Changes to an antibody Fv against a HIT family protein from Erysipelotrichaceae bacterium

Target: MCVFCKIAKHEIPSKVVYEDDVVLAFLDIQPVTKGHTLIIPKKHYANYAETPSDVVARVHEVAVLLTKRYDEVLKPAGFNLLSNMHEAAGQTMFHTHFHLIPRYDENDGLLLKFSHLSDADCSAEECQKLMQK

Starting Fv, with heavy (HC) and light (LC) chains each numbered sequentially: VH: EVQLQESGPSLVKPSQTLSLTCSVTGDSRRIFFWSWIRKFPGNKLEYMGYILPDGGTYYHPSLKSRISITRDTSKNQYYLQLNSVTTEDTATYYCASEELEVWGAGTTVTVSS VL: DIVLTQSPATLSVTPGDSVSLSCRASQSVDNFLHWYQQKSHESPRLLIKYVKYRTSGIPSRFSGSGSGTDFTLSINSVETEDFGMYFCQQAKEDPVTFGGGTKLEIK

Predicted structure:
Amino acid sequence: MCVFCKIAKHEIPSKVVYEDDVVLAFLDIQPVTKGHTLIIPKKHYANYAETPSDVVARVHEVAVLLTKRYDEVLKPAGFNLLSNMHEAAGQTMFHTHFHLIPRYDENDGLLLKFSHLSDADCSAEECQKLMQK
Amino acid sequence: EVQLQESGPSLVKPSQTLSLTCSVTGDSRRIFFWSWIRKFPGNKLEYMGYILPDGGTYYHPSLKSRISITRDTSKNQYYLQLNSVTTEDTATYYCASEELEVWGAGTTVTVSS
Amino acid sequence: DIVLTQSPATLSVTPGDSVSLSCRASQSVDNFLHWYQQKSHESPRLLIKYVKYRTSGIPSRFSGSGSGTDFTLSINSVETEDFGMYFCQQAKEDPVTFGGGTKLEIK
């Protein structure tokens, strides 16, 4: 009963901008910017990390194709491409999806906030040591 | 952020139509469809059906001849009708968001003469 | 319809015990398996979706595992607020179906 599975099967309507045997790309119904697009594999995977590499590669090929089309049609100043993994990172739909978000200016609908941790709270050296095992 | 509340009669007579309302408050703009579920005495849960934004519906095959799910988008309300009820329709009725993540509080309906 | 069979029907434990609840499907549901908790006089609460992904606010003592037809909900060191009903639910195909539940109760 995954919503994105139903969209991929065309059981739920969407504003499709690209489709092939592997991926579907459609406009977000609550866009943060004009042209805010979701690119999904048609087959269900819970998140990016569980998605086969050849499927992820196809998603990125389609993302590149769409950026060129949006450059011609919408003329944005740039793009963000992101995929949230797990609820802590903001994932609400547990079907792999990539947001392709055309950007226009500093006041568009996407705001990225960073609060940097001190070295005492987050030692890069300690993290590097943990990752090397 | 999204809240659901069921309302309707707590007692319905056999052969009558059960009518319930689900009222939705909060930001529901990302919700694609709404479901009705019921829980029988003895803790058995049954998925009843859903309604899509365009008004399309899905109904459990065992209920298809007597169930109707409708909506009023201007009131952000969703409705369940179950015709020709029997005592076996006695249950707690819930509305829920898609993928059953957000549930209403539930309303208990007794079908009894 | 896909039938989900939960076992045991009732599990009596002391707070601090670790437990495993079983859910078995009549046919493969792949990873389309969710777990719900329902306490007395409350509506069901989604605990874990797609076998193993805890929803917001669910403590790490809850974990899920399995695939295909056999699934397990594990609670490491049960706390007093964990007592209640637990249901598995498949979302592989319509109609969506639920297991019969496992009651977790204090010994």
């Amino acid at each position: 009963m995954c919503v994105f599975c139903k969209i991929a099967k065309h059981e739920i309507p969407s504003k499709v901008v690209y489709e092939d045997d592997v991926v579907l790309a459609f406009l977000d119904i609550q866009p943060v910017t004009k042209g805010h697009t979701l690119i999904i594999p048609k087959k269900h995977y819970a998140n990016y990390a569980e998605t086969p590499s050849d499927v992820v590669a196809r998603v990125h090929e389609v993302a590149v194709l769409l950026t060129k089309r949006y450059d011609e049609v919408l003329k944005p100043a740039g793009f963000n491409l992101l995929s949230n993994m797990h609820e802590a990172a903001g994932q609400t739909m547990f079907h792999t999806h990539f947001h392709l978000i055309p950007r226009y200016d500093e006041n568009d609908g996407l705001l990225l906030k960073f609060s940097h941790l001190s070295d005492a709270d987050c030692s890069a050296e300690e993290c590097q040591k943990l990752m090397q095992k | 952020e999204v809240q659901l509340q069921e309302s309707g009669p707590s007692l319905v007579k056999p052969s009558q139509t059960l009518s319930l309302t689900c009222s939705v408050t909060g930001d529901s703009r990302r919700i694609f469809f709404w479901s009705w579920i019921r829980k029988f005495p003895g803790n058995k849960l049954e998925y009843m059906g859903y309604i899509l934004p365009d008004g399309g519906t899905y109904y459990h095959p065992s209920l298809k001849s007597r169930i109707s799910i409708t909506r009023d988008t201007s009131k952000n309300q969703y409705y369940l009708q179950l015709n020709s009820v029997t005592t076996e329709d006695t249950a707690t009725y819930y509305c829920a968001s898609e993928e059953l993540e957000v549930w209403g509080a539930g309303t208990t309906v007794t079908v009894s003469s | 319809d896909i039938v989900l069979t939960q076992s045991p029907a009732t599990l009596s434990v002391t707070p601090g015990d670790s437990v495993s609840l079983s859910c078995r499907a009549s046919q493969s549901v792949d990873n389309f398996l969710h777990w719900y908790q329902q306490k007395s006089h409350e509506s069901p609460r989604l605990l874990i979706k797609y076998v193993k992904y805890r929803t917001s606010g669910i403590p790490s003592r809850f974990s899920g595992s399995g695939s295909g037809t056999d699934f397990t909900l594990s609670i490491n060191s049960v706390e007093t607020e964990d007592f209640g009903m637990y249901f598995c639910q498949q979302a592989k195909e319509d109609p969506v179906t639920f297991g019969g539940g496992t009651k977790l109760e204090i010994k």

All structures and binding effects are model predictions, and experiments might show something different.

1. The first candidate was LC K52->S, in CDR-L2, where the lysine formed a salt bridge with target E50. Predicted binding stayed about the same, and the starting design remained the baseline. The serine made no steady target contact, so the bridge seemed to contribute little, as often happens with charge pairs that water can solvate.

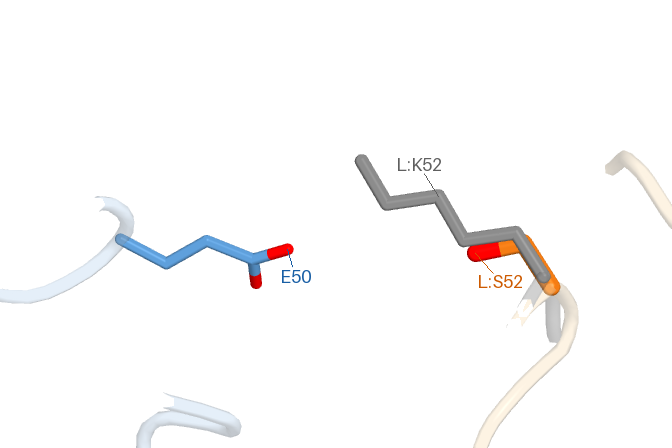
LC K52->S beside target E50, with the old side chain in gray, the new one in orange and target residues in blue. Here and below, any dashes link polar atoms that lie close in one sampled model; only those that persist from model to model count as bonds in the text.

2. LC Y50->T replaced a CDR-L2 tyrosine that rested against target H44 and F94. This candidate was predicted to bind more weakly and was dropped. Threonine touched target A46 instead, and HC R30 lost its hydrogen bond to the backbone of target Q30. A short, branched side chain probably could not cover the two target rings as tyrosine had.

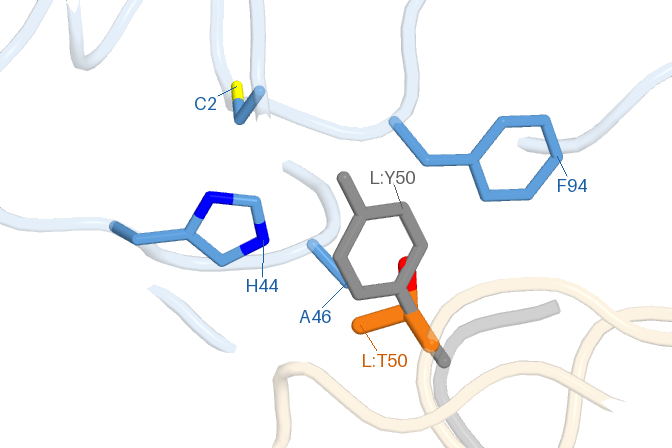
LC Y50->T with target H44, A46 and F94.

3. LC Y50->N put an amide in place of the same ring and its contacts with target H44 and F94. The modelled interaction got weaker, so the tyrosine stayed. Asparagine hydrogen-bonded to H44 but no longer packed on either residue, and the same HC R30 hydrogen bond disappeared. Both replacements suggested that this site favored a broad aromatic surface, for which one polar contact was a poor substitute.

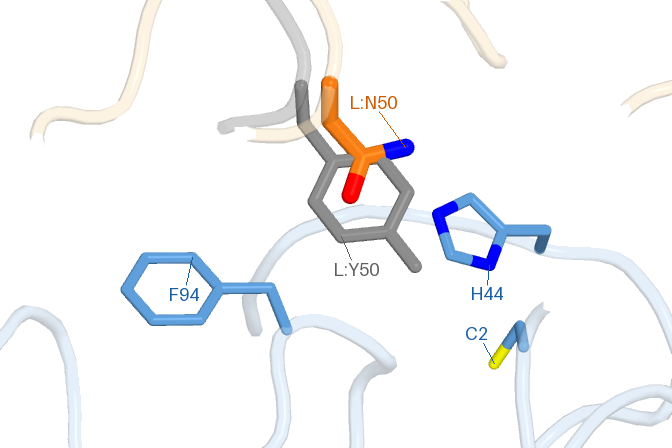
LC Y50->N with target H44 and F94.

4. HC F32->Y added a hydroxyl to a CDR-H1 ring that lay against target V3, I7 and I29. The candidate was superior by the score and became the baseline. Tyrosine kept all three contacts and also reached target F4 and M93. The slightly longer side chain may have filled this hydrophobic patch more completely; no hydrogen bond appeared to explain the gain.

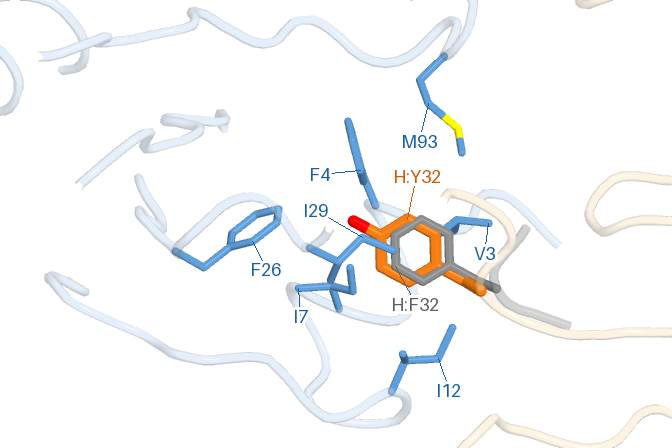
HC F32->Y among target V3, F4, I7, I29 and M93.

5. LC D94->A removed a CDR-L3 carboxylate that formed a salt bridge with target K6 while sitting near the like-charged target E11. The change was expected to reduce affinity and was not kept. Alanine had no steady contact. Elsewhere, LC A91 gained packing on target M1, but LC F32 left target C5 and LC S56 lost its backbone hydrogen bond to target E87. The attraction to K6 apparently outweighed any repulsion from E11, though the other losses may have contributed.

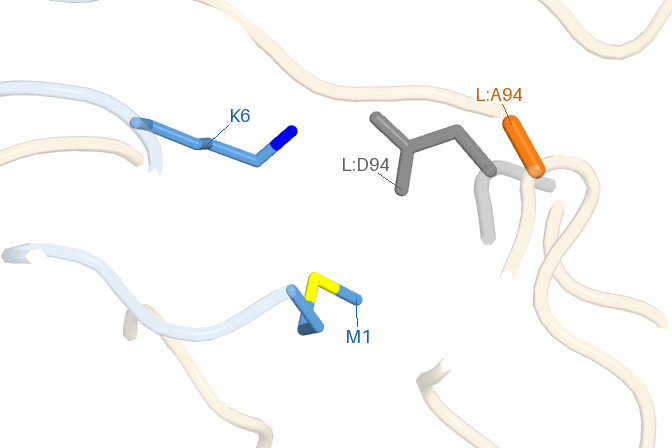
LC D94->A with target M1 and K6.

6. Next came HC P53->N + HC E98->Q + LC N31->S. Of the old residues, only HC E98 in CDR-H3 had a steady contact, against target V3. The combination was predicted to bind more tightly, and all three changes joined HC Y32 in the baseline. HC Q98 still packed on V3, HC N53 grazed target I29, LC S31 stayed out of contact, and HC Y32 lost its contact with target M93. These contacts did not explain the gain. A neutral amide might suit the neighboring valine better than a charge, but no single change could be credited.

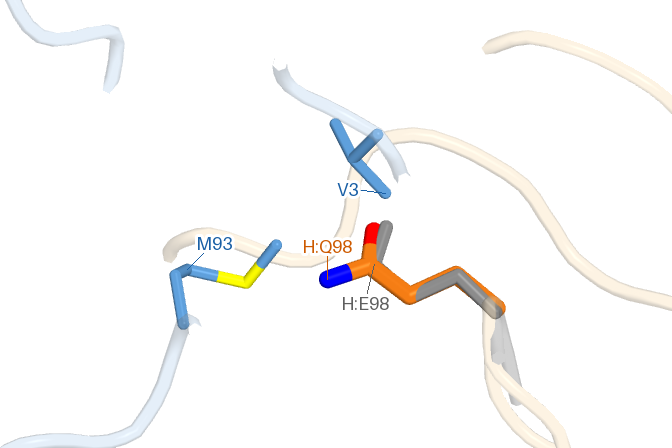
HC E98->Q with target V3 and M93.

7. HC L52->F + HC Q98->N + LC V96->A altered residues in CDR-H2, CDR-H3 and CDR-L3 that touched target I12, V3 and M1, respectively. By the model, this candidate was far less likely to bind, and it was set aside. HC F52 and HC N98 kept their partners, and HC Y50 gained a hydrogen bond to target K6, but LC A96 no longer reached M1. Poorer packing around the target's N-terminus was one plausible cause, although the three effects could not be separated.

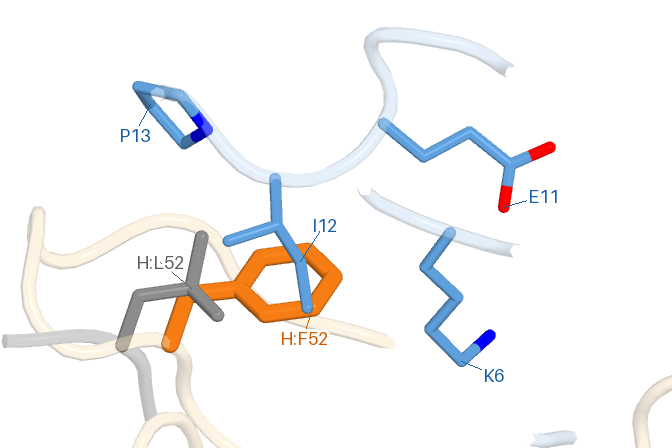
HC L52->F with target K6, E11, I12 and P13.

8. This candidate carried HC R30->Y + LC F32->V + LC D94->Y. HC R30, in CDR-H1, had a salt bridge to target D28, lay against target Q30 and hydrogen-bonded to its backbone. LC F32, in CDR-L1, covered target C5 and H44, and LC D94 paired with target K6. The modelled interaction became much weaker, and the baseline stood. HC Y30 kept the Q30 contacts and added target I29, LC Y94 touched target M1 and hydrogen-bonded to K6, and LC V32 lost contact altogether. HC F33 and HC Y50 also picked up K6. The new contacts seemingly did not offset the combined loss of an aromatic ring's packing and both charge pairs.

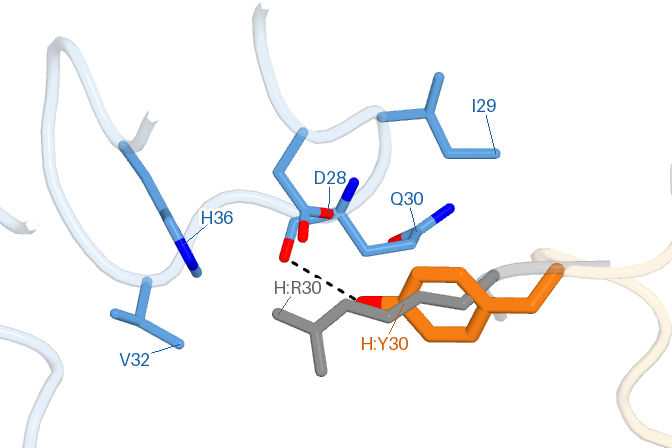
HC R30->Y with target D28, I29 and Q30.

9. LC Y53->R changed a CDR-L2 tyrosine that packed against target A46, H86 and F94 and hydrogen-bonded to target N47 and E50. The result was inferior by the score and was not carried forward. Arginine made only a salt bridge to E50, while LC K52 lost its own bridge to that residue. One charge pair had thus replaced another, probably too little return for giving up the tyrosine's combination of packing and hydrogen bonding.

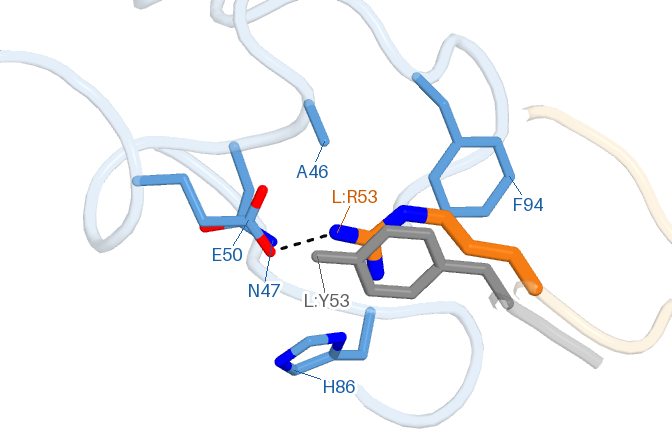
LC Y53->R with target A46, N47, E50, H86 and F94.

10. LC F32->Y + LC Y50->I + LC Y53->R changed three aromatic residues together. They had contacted, in order, target C5 and H44; H44 and F94; and A46, N47, E50, H86 and F94. A large reduction in affinity was expected, and none of the changes was kept. LC Y32 preserved its contacts, but LC I50 only brushed H44. This time LC R53 packed on A46 and F94, bridged to E50 and hydrogen-bonded to H86, while LC K49 lost F94 and LC K52 lost E50. The result fitted the earlier preference for tyrosine at LC 50 and 53, and left the effect of LC Y32 unknown.

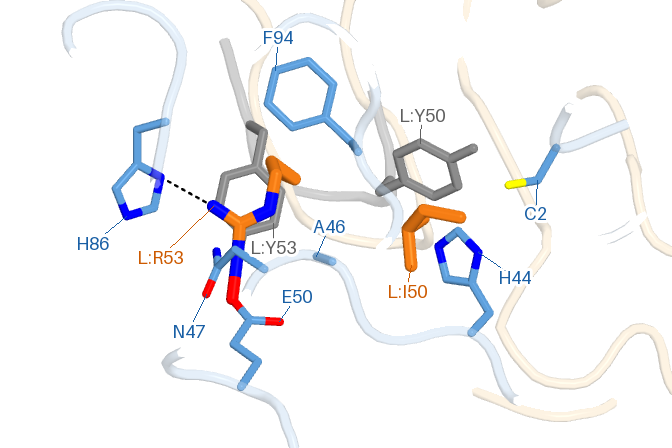
LC Y53->R + LC Y50->I with target H44, A46, E50, H86 and F94.

11. HC L52->F was now tried alone, at the leucine that touched target I12. It was predicted to bind more weakly, so leucine was retained. Phenylalanine reached both I12 and target P13, and the contacts therefore gave no clear reason for the loss. The rigid ring may have fitted this loop less comfortably. The larger drop in candidate 7 suggested that one or both accompanying changes had added to the penalty.

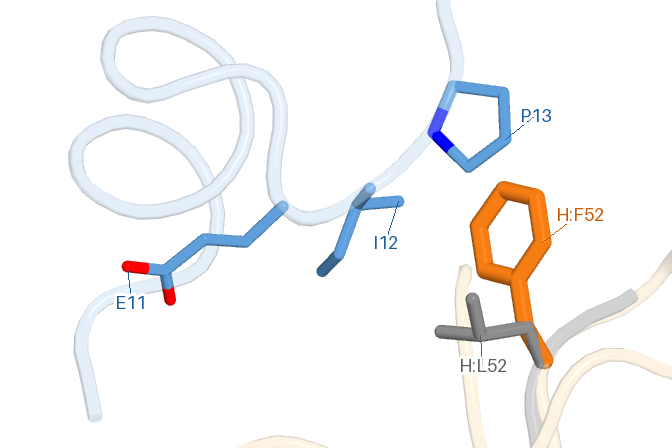
HC L52->F with target E11, I12 and P13.

12. LC S56->R lengthened a CDR-L2 residue whose backbone hydrogen-bonded to target E87. The modelled interaction was essentially unchanged, and serine stayed in the baseline. Arginine lay against E87 and formed a salt bridge in place of the backbone bond. The cost of desolvating and ordering a long side chain may have cancelled the benefit.

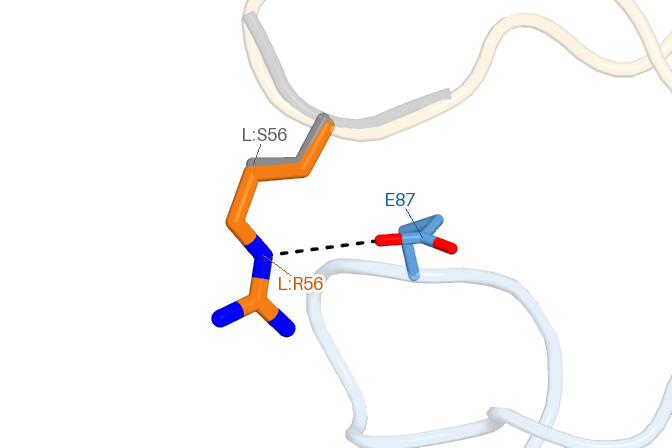
LC S56->R beside target E87.

13. HC R30->W + HC Y32->G + LC A91->D came next. HC R30 engaged target D28 and Q30, HC Y32 covered target V3, I7 and I29, and LC A91 in CDR-L3 shared a backbone-to-backbone hydrogen bond with target M1. This candidate was far inferior by the score and was discarded. Tryptophan kept only packing on Q30, glycine touched nothing, and aspartate lay against M1 without the hydrogen bond. HC L100 gained contact with M1, while LC F32 lost target C5 and LC S56 lost target E87. Uncovering the hydrophobic patch was a likely contributor, but it was not tested separately.

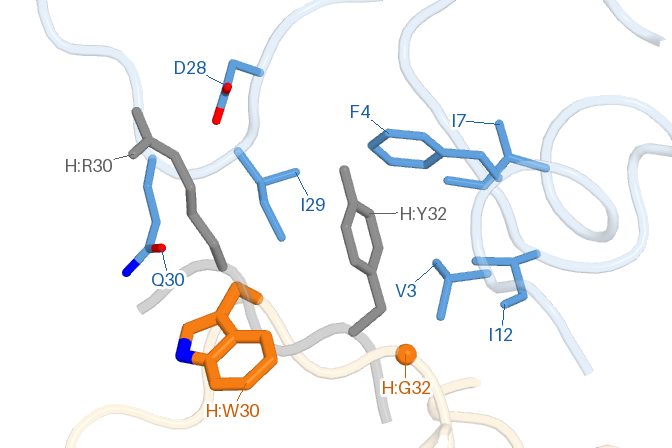
HC R30->W + HC Y32->G with target V3, I7, D28, I29 and Q30.

14. HC R30->K kept the positive charge at the position that bridged to target D28 and both packed and hydrogen-bonded with target Q30. By the model, it was about as likely to bind as the baseline, which kept its arginine. Lysine retained only the packing on Q30. The polar contacts therefore seemed dispensable, and their loss was probably not the main problem in earlier candidates.

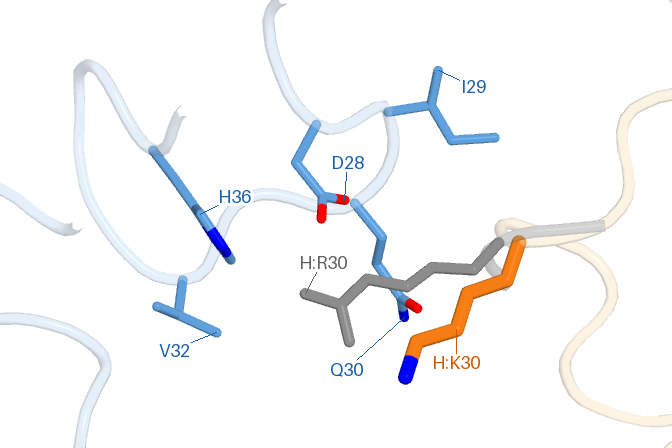
HC R30->K with target D28, I29 and Q30.

15. LC T55->A trimmed a CDR-L2 threonine that made only glancing contact with target E87. No appreciable change in affinity was expected, and the baseline was left as it was. Alanine had no steady contact, and HC Y50 gained packing on target M1. The threonine's marginal contact apparently mattered little.

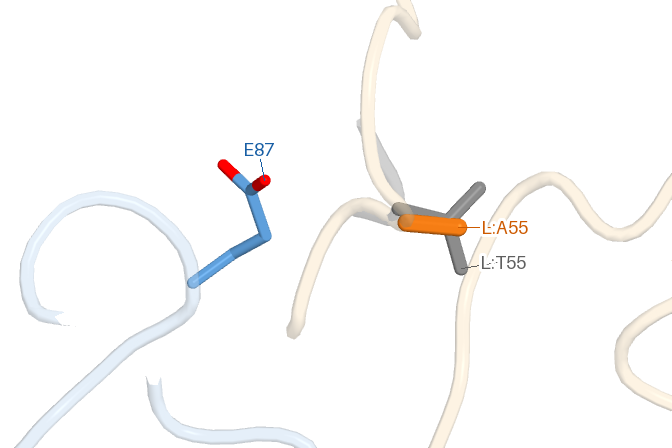
LC T55->A near target E87.

The best design was candidate 6, carrying HC F32->Y + HC P53->N + HC E98->Q + LC N31->S. It was predicted to bind much more tightly than the starting Fv, with moderate confidence in the modelled interface.

Final sequence: VH: EVQLQESGPSLVKPSQTLSLTCSVTGDSRRIYFWSWIRKFPGNKLEYMGYILNDGGTYYHPSLKSRISITRDTSKNQYYLQLNSVTTEDTATYYCASQELEVWGAGTTVTVSS VL: DIVLTQSPATLSVTPGDSVSLSCRASQSVDSFLHWYQQKSHESPRLLIKYVKYRTSGIPSRFSGSGSGTDFTLSINSVETEDFGMYFCQQAKEDPVTFGGGTKLEIK

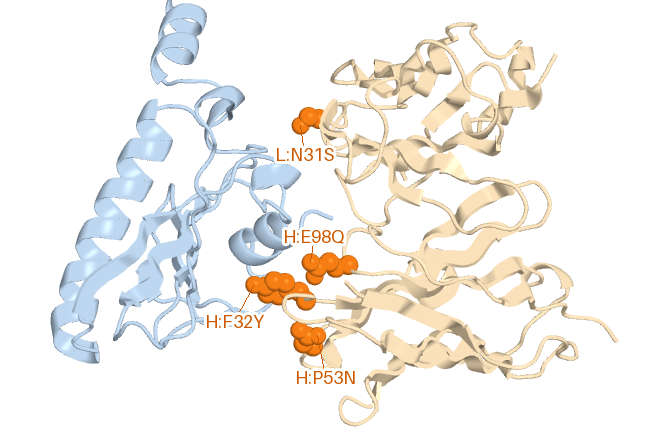
The whole final complex, with the target in pale blue, the binder in pale orange and side chains that differ from the start as orange spheres.

For this target, the predictions favored aromatic coverage of two regions. One was the hydrophobic patch of target V3, I7 and I29, where tyrosine at HC 32 did better than phenylalanine. The other was the surface around target H44, A46, H86 and F94, served by tyrosines at LC 50 and 53, the latter also hydrogen-bonding to target N47 and E50. Leucine was preferred to phenylalanine at HC 52, against target I12, and aspartate to alanine at LC 94, opposite target K6.

The final model also enclosed the target's N-terminal residues with HC F33, Y47, Q98 and E99 and LC F32, A91 and V96, though their individual contributions were not isolated. The salt bridges from HC 30 and LC 52 appeared optional, and LC 55 and 56 tolerated the changes tried. The predictions argued against shrinking the contacting aromatics, trading them for a lone hydrogen bond or salt bridge, or assuming that a bulkier side chain with more contacts would fit better.